Biochemist: The target is the lipoyl-binding domain of glycine cleavage system H protein from Synechococcus sp.

Target sequence: IAVIGISAYAIDQLGDIVFLELPEVGSTIAIGASFGTVESVKAVEEVYAPVTGEIIERNEAALEAPEILNSDPYEQGWLLKVQ

Starting antibody Fv, numbered sequentially along each chain: VH: QVQLVQSGAEVKKPGASVKVSCKASGYTFTKHLLSWVRQAPGQGLEWMGVIYREDDTKYAQKLQGRVTMTTDTSTSTAYMELRSLRSDDTAVYYCARNQFARADVWGQGTTVTVSS VL: DIQMTQSPSSLSASVGDRVTITCRASEDVRKQLSWYQQKPGKAPKLLIYAASNLETGVPSRFSGSGSGTDFTLTISSLQPEDFATYYCQQYYEGYTFGQGTKLEIK

Folding the sequences together gives this model.
Amino acid sequence: IAVIGISAYAIDQLGDIVFLELPEVGSTIAIGASFGTVESVKAVEEVYAPVTGEIIERNEAALEAPEILNSDPYEQGWLLKVQ
Amino acid sequence: QVQLVQSGAEVKKPGASVKVSCKASGYTFTKHLLSWVRQAPGQGLEWMGVIYREDDTKYAQKLQGRVTMTTDTSTSTAYMELRSLRSDDTAVYYCARNQFARADVWGQGTTVTVSS
Amino acid sequence: DIQMTQSPSSLSASVGDRVTITCRASEDVRKQLSWYQQKPGKAPKLLIYAASNLETGVPSRFSGSGSGTDFTLTISSLQPEDFATYYCQQYYEGYTFGQGTKLEIK
């Protein structure tokens, strides 16, 4: 089980995150490919997969309140869990 | 049936202010950004700014200090106010729904004429 | 601010022609570029996002390419309804439009 998050560098580039798009549970992501999108009033950024795997869980709290990616990127601010 | 419906045409004198409204329907208002774009007669599109609920905004540098964008989530309505109007502010003003940089729905436009 | 420069400012072409319009950014905008079509008296219509992705419902004769600072919109076989003004817009930092390219019937 791998837990995938957003990098601190990407968070610094975006500032306050307002929208997050993630694939559905059961989808497959591929190493090096974009799997999601993050938006702020400053910019829109793609998020890239560090591994290949099937999504077993996604952070629904982050989808509802993307600002947790800014405020707690290490604990509450995870994106996907894959196997 | 996603719609953005803008307020009617305005005629203003130099130095006045104008406030254009943009009422959204058919979608969850707080799930998109809303941007404002203007177009002077015979000219190209000029991005004015973008707002995400309340006061999370980014304005075009040339308009900074003269423009204020606000929202009222209870009525699903966005507002753009441009102050200290000049004749070169004569334009059609559009609101547009944005998410992930896709401005997929546009209002019908509001003509603002600034003449002495 | 990131400046977007389109070329040409205008061009004339015939139905069936292949048309290429370019857009140059003053800074690297990666692939964060959209193309819009606008007909007189109408609001703009999104054609392409993320440099090369076709918006739903847009005919496949439209395509986009490029990254960094140099971008291209191509119409592979011009149709009568394609005569319009075309704008690029970057969304890497801010949301700046190019000055537009007017495509006219020859």

Structural biologist: Every structure and outcome here comes from computational prediction, not measurement.

Biochemist: Would heavy-chain K31Y with D56R be expected to raise or lower binding relative to the start?

Structural biologist: Raise it, most likely, so both carry forward. The pose shifts, and Arg56 in CDR-H2 rests against target Val18, whereas aspartate met Val41. Position 31 stays peripheral. Heavy-chain His32 and Tyr52 gain hydrogen bonds to target Glu21 and Glu39, respectively. Removing a carboxylate may suit this acidic surface, though neither mutation is isolated.

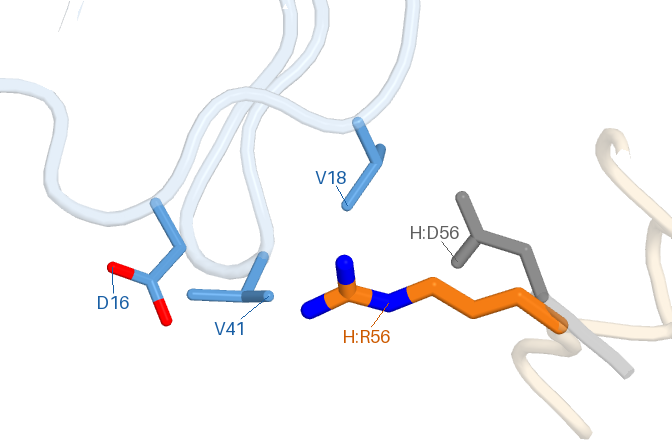
Heavy-chain D56R (old side chain gray, overlaid on the new pose; new orange) near target Asp16, Val18 and Val41 (blue). Dashes in these pictures mark polar contacts in a single prediction; the text follows the consensus of the predictions, so the two can differ.

Biochemist: Would you keep or drop the heavy-chain Y52L, R56Y variant?

Structural biologist: Either way; predicted binding hardly shifts, so the best design so far stands. Leu52 retains only target Phe19, but Tyr56 takes over Tyr52's packing and hydrogen bond with target Glu39, which may compensate.

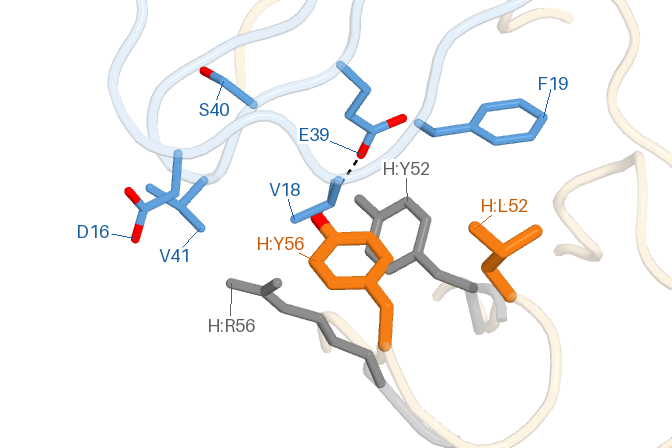
Heavy-chain Y52L and R56Y near target Val18, Phe19 and Glu39.

Biochemist: Say whether heavy-chain Y31Q with light-chain Q32E raises binding.

Structural biologist: It doesn't; predicted binding falls sharply, and no reliable pose emerges. Light-chain Gln32 hydrogen-bonds to the backbone of target Val44 and lies against Glu46, where a glutamate would plausibly be repelled.

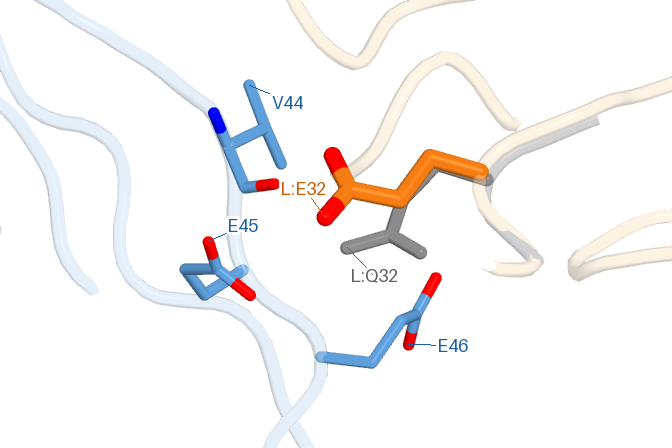
Light-chain Q32E, overlaid on the earlier pose, near target Val44, Glu45 and Glu46.

Biochemist: Tighter or looser binding after heavy-chain Y31K and light-chain Y92H?

Structural biologist: Tighter, by prediction, and both stay. His92 in CDR-L3 preserves tyrosine's backbone pairing with target Val44 and adds a hydrogen bond to that backbone, while light-chain Arg30 regains a salt bridge to target Glu45. These gains may outweigh the restored Lys31 sitting near the like-charged target Arg58.

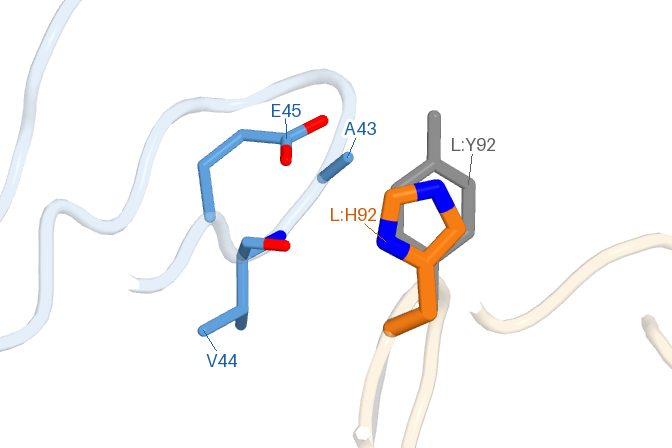
Light-chain Y92H near target Ala43, Val44 and Glu45.

Biochemist: After heavy-chain R56K and light-chain E93D, does the antibody bind more or less avidly?

Structural biologist: Less avidly, the prediction suggests. Lys56 leaves target Val18 for a salt bridge with Asp16, while Asp93 remains marginal. The pose moves, and the heavy-chain His32 and Tyr52 hydrogen bonds disappear, perhaps costing more than the bridge repays.

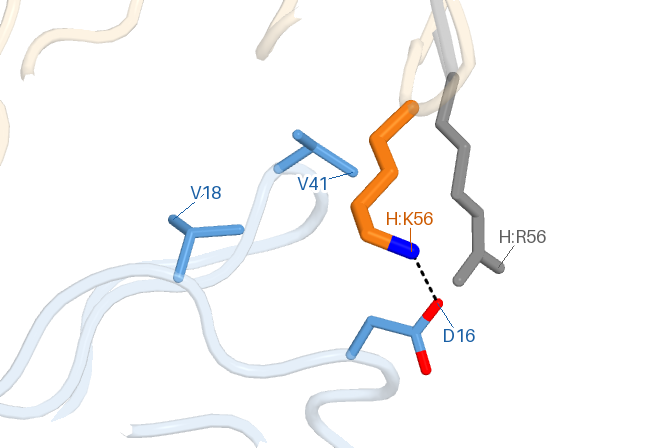
Heavy-chain R56K near target Asp16, Val18 and Val41, with the old binder overlaid on the new pose.

Biochemist: Is the variant with heavy-chain F100S and light-chain Q32E a poorer binder than the best design so far?

Structural biologist: Yes, far poorer in prediction, without a dependable pose. Phe100 in CDR-H3 nestles against target Glu21, Leu22, Gly36 and Thr37, a surface serine is too small to cover. Q32E again puts an acid near target Glu46, so either mutation could be responsible.

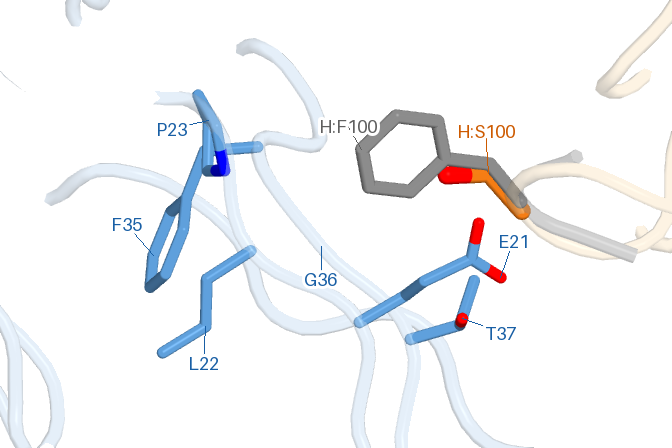
Heavy-chain F100S, overlaid on the earlier pose, near target Glu21, Leu22, Gly36 and Thr37.

Biochemist: Would light-chain A50F with Y91W be expected to raise or lower binding?

Structural biologist: Lower it greatly, most likely; no convincing complex forms. Ala50 grazes target Glu46, and Tyr91 hydrogen-bonds to it. Larger rings may crowd that spot, and tryptophan lacks tyrosine's hydroxyl.

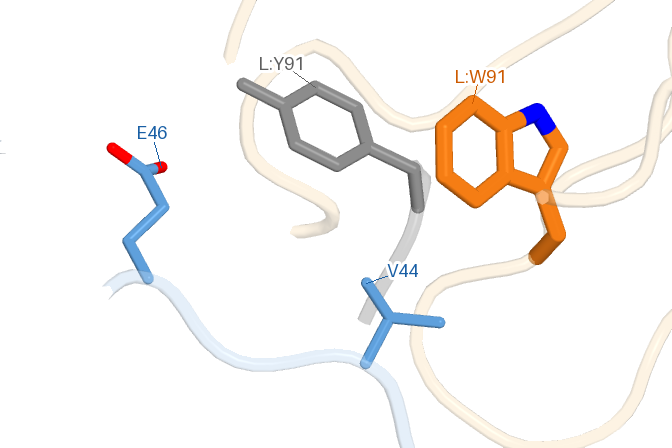
Light-chain Y91W near target Val44 and Glu46.

Biochemist: Keep or drop heavy-chain F100K with light-chain Y91R?

Structural biologist: Drop it; predicted binding suffers. In a shifted pose, Lys100 touches target Phe19 and forms a salt bridge with Glu21, but gives up phenylalanine's broad packing and backbone hydrogen bond. Arg91 loses tyrosine's bond to target Glu46. Complementary charge apparently doesn't make up for the lost fit.

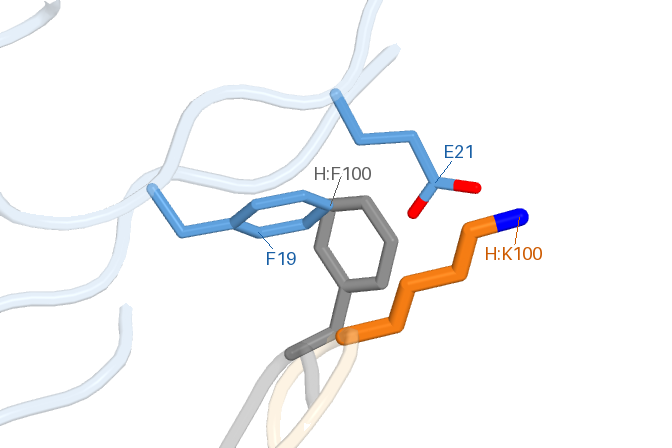
Heavy-chain F100K near target Phe19 and Glu21, with the old binder overlaid on the new pose.

Biochemist: Say whether heavy-chain L33K with light-chain E93S raises binding.

Structural biologist: It does in the prediction, and both carry forward. Like leucine, Lys33 in CDR-H1 leans on target Phe19, but its amine also forms salt bridges with Glu21 and Glu39. Ser93 hydrogen-bonds to the backbone of target Lys42, a residue glutamate only brushed. Either mutation may contribute.

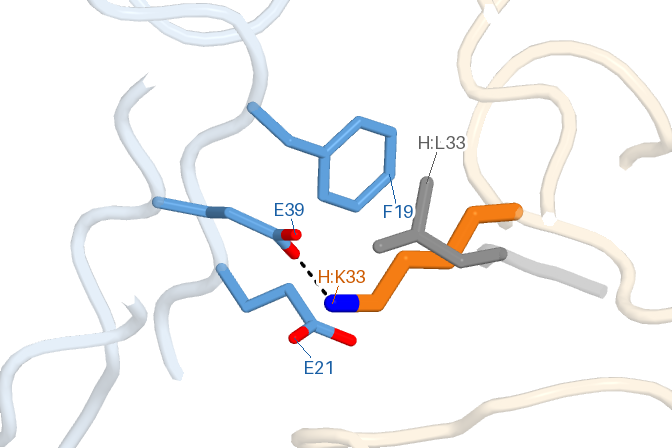
Heavy-chain L33K near target Phe19, Glu21 and Glu39.

Biochemist: Tighter or looser after heavy-chain R53D, N98R and F100W?

Structural biologist: Looser, as modelled. Asp53 forfeits arginine's salt bridge to target Glu67 and hydrogen bond to the Val18 backbone. Position 98 still only skims target Glu21. Trp100 reaches target Pro23 as well, but heavy-chain Lys33 loses its bridge to Glu21.

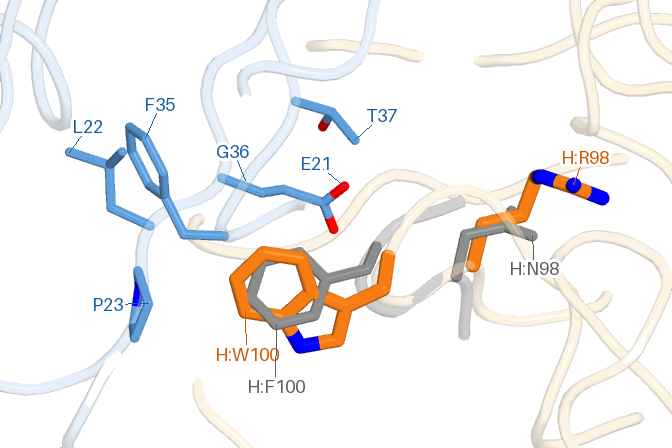
Heavy-chain F100W and N98R near target Glu21, Leu22 and Pro23.

Biochemist: After heavy-chain R53P and F100W, does it bind more or less avidly?

Structural biologist: Much less avidly, by prediction. Proline contacts target Phe19 but cannot supply arginine's polar bonds. Trp100 trades target Leu22 and Gly36 for Pro23, and heavy-chain Lys33 again loses Glu21. Both Trp100 variants also remove Arg53, so tryptophan's own effect is unresolved.

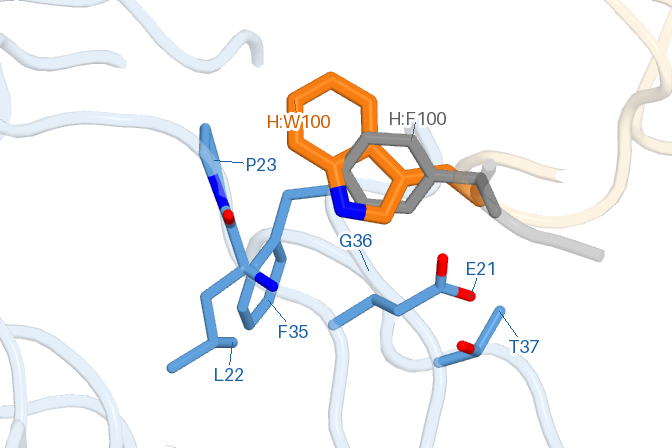
Heavy-chain F100W near target Glu21, Leu22, Pro23 and Gly36.

Biochemist: Is the light-chain H92S, Y95R variant a poorer binder than the best design so far?

Structural biologist: Yes, it is predicted to be much poorer. Ser92 keeps the backbone pairing with target Val44 but loses histidine's additional hydrogen bond and its packing on Ala43. Arg95 replaces tyrosine's hydrogen bond to target Glu39 with a salt bridge, which doesn't rescue the variant.

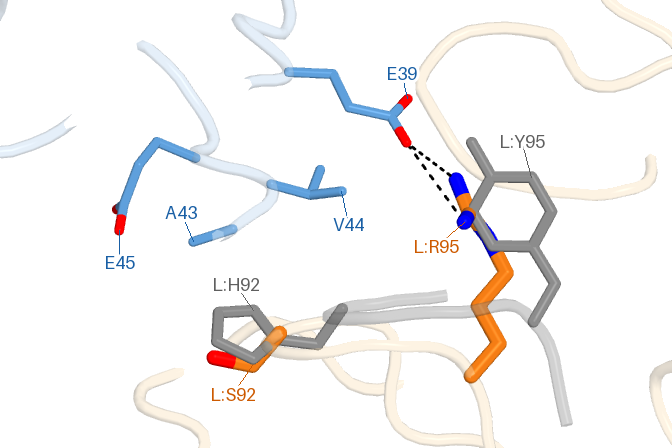
Light-chain H92S and Y95R near target Glu39, Ala43 and Val44.

Biochemist: Would light-chain H92D with Y95N be expected to raise or lower binding?

Structural biologist: Lower it substantially, most likely, leaving no trustworthy pose. Asp92 would bring negative charge near target Glu45, and Asn95 may be too short to reach target Glu39 as tyrosine does.

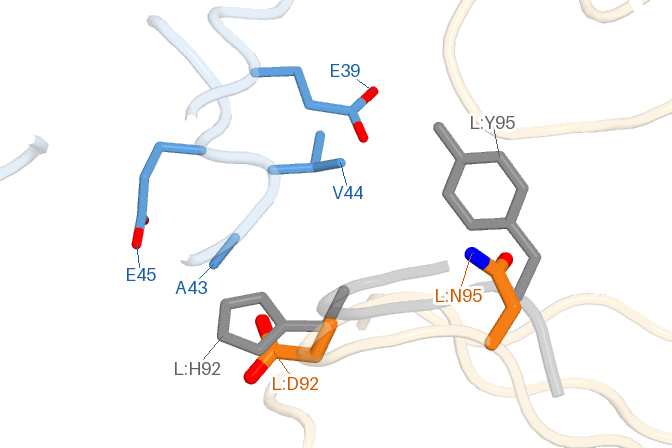
Light-chain H92D and Y95N, overlaid on the earlier pose, near target Glu39, Val44 and Glu45.

Biochemist: Would you keep heavy-chain Y52R with light-chain R30V?

Structural biologist: Drop it; computed binding suffers badly, and the antibody's placement becomes uncertain. The variant removes both the ring covering target Val18, Phe19 and Glu39 and the salt bridge to Glu45, probably weakening each chain's hold.

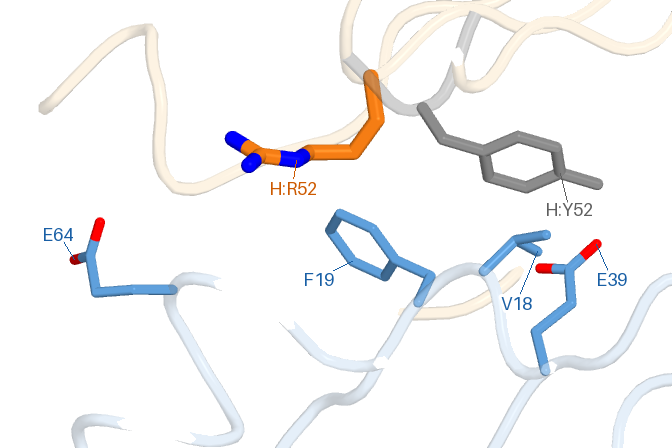
Heavy-chain Y52R, overlaid on the earlier pose, near target Val18, Phe19 and Glu39.

Biochemist: Say whether heavy-chain K31Y with F100E raises binding.

Structural biologist: It doesn't; predicted binding drops steeply. Tyr31 removes the like-charge pairing with target Arg58, but the pose shifts and Glu100 retains only the backbone bond to target Glu21. Since an earlier improvement included Tyr31, lost packing and charge repulsion at position 100 are the likelier causes.

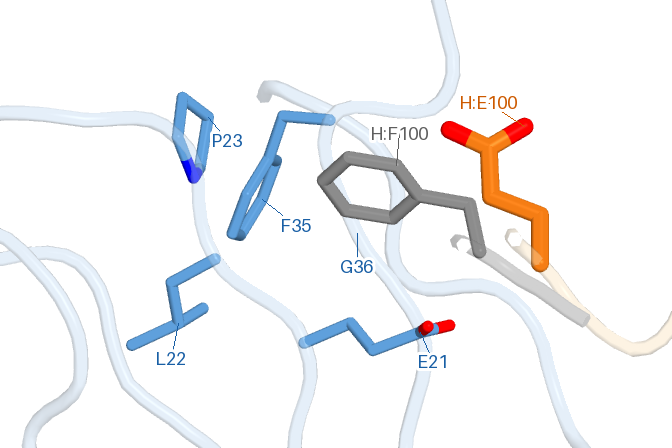
Heavy-chain F100E near target Glu21, Leu22 and Gly36.

Biochemist: Tighter or looser after heavy-chain E54R and Q99R with light-chain Y91R?

Structural biologist: Tighter, as predicted structures go, and all three stay. Glu54 had no stable contact, whereas Arg54 forms a salt bridge with target Glu64 and hydrogen-bonds to its backbone. Heavy-chain Arg53 also turns to Glu64, leaving target Val18 and Glu67. Positions 99 and 91 remain at the fringe, so the contacts point to E54R, though no variant isolates it.

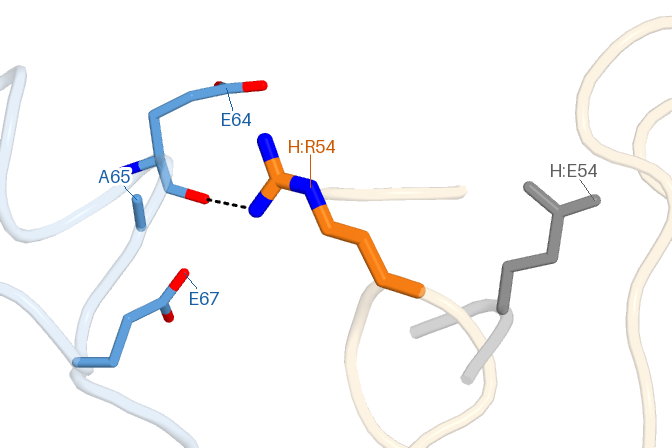
Heavy-chain E54R near target Glu64, Ala65 and Glu67.

Biochemist: After heavy-chain Y52R and R54Y, does it bind more or less avidly?

Structural biologist: Far less avidly, the model suggests. Arg52 keeps tyrosine's packing partners and forms a salt bridge with target Glu39, but Tyr54 holds target Glu64 only by its backbone. The pose shifts, and heavy-chain Arg53 and Lys58 lose hydrogen bonds to the target backbone, suggesting CDR-H2 sits less well.

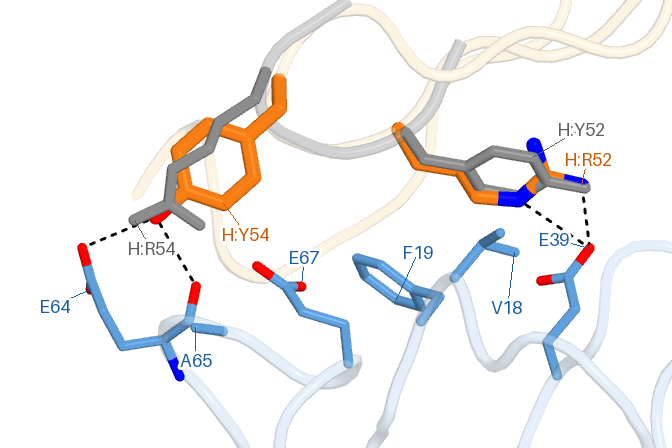
Heavy-chain Y52R and R54Y near target Phe19, Glu39 and Glu64.

Biochemist: Is the variant with heavy-chain Y52W and F100Y plus light-chain H92E a poorer binder?

Structural biologist: Yes, far poorer by prediction, with no credible pose to inspect. The larger aromatics may not fit where Tyr52 meets target Phe19 and Phe100 meets target Leu22, while Glu92 replaces histidine with an acid near target Glu45. Their effects can't be separated.

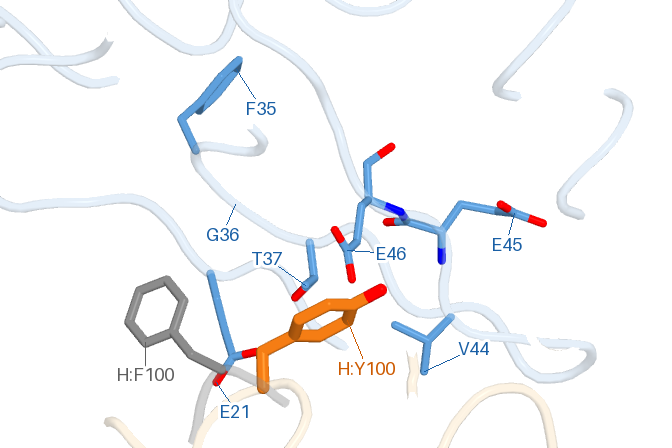
Heavy-chain F100Y, overlaid on the earlier pose, near target Glu21, Gly36 and Thr37.

Biochemist: Which design is best overall?

Structural biologist: The one carrying heavy-chain L33K, E54R, D56R and Q99R with light-chain Y91R, Y92H and E93S. It is predicted to bind far better than the start, with a confidently modelled interface.

Its sequence: VH: QVQLVQSGAEVKKPGASVKVSCKASGYTFTKHKLSWVRQAPGQGLEWMGVIYRRDRTKYAQKLQGRVTMTTDTSTSTAYMELRSLRSDDTAVYYCARNRFARADVWGQGTTVTVSS VL: DIQMTQSPSSLSASVGDRVTITCRASEDVRKQLSWYQQKPGKAPKLLIYAASNLETGVPSRFSGSGSGTDFTLTISSLQPEDFATYYCQQRHSGYTFGQGTKLEIK

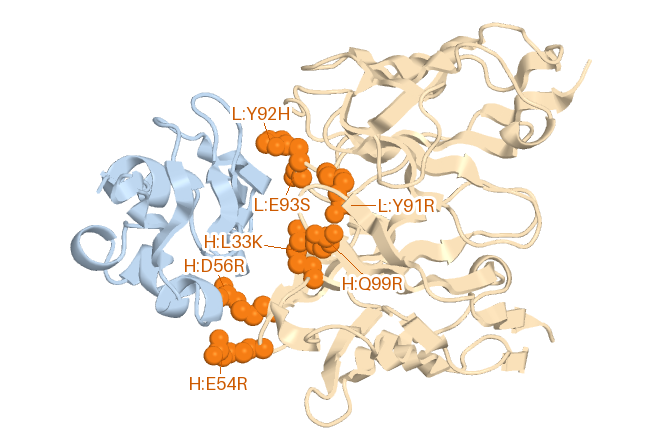
The final complex, with the target pale blue, the binder pale orange and side chains differing from the start as orange spheres.

Biochemist: What does this target want from a binder?

Structural biologist: The predictions favor long, positive side chains placed against its glutamates: heavy-chain Lys33 at target Glu39, heavy-chain Arg53 and Arg54 at Glu64, heavy-chain Arg56 at Glu67, and light-chain Arg30 at Glu45.

They also favor aromatic packing, with heavy-chain Phe100 against target Glu21 and Leu22, and heavy-chain Tyr52 covering target Val18 and Phe19 while bonding to Glu39. Leucine at 52 with tyrosine at 56 looked comparable in an earlier design. The light chain supplies hydrogen bonds: Gln32 and His92 to the target's Val44 backbone, Ser93 to its Lys42 backbone, and Tyr95 to its Glu39.

Because mutations came in combinations, the warnings are tentative. The predictions disfavor acids at heavy-chain 53 and 100 or light-chain 32 and 92, bulkier rings at light-chain 50 and 91, and any tested replacement of heavy-chain Phe100. A new salt bridge alone is not enough; it looks most useful when the surrounding packing and hydrogen bonds largely survive.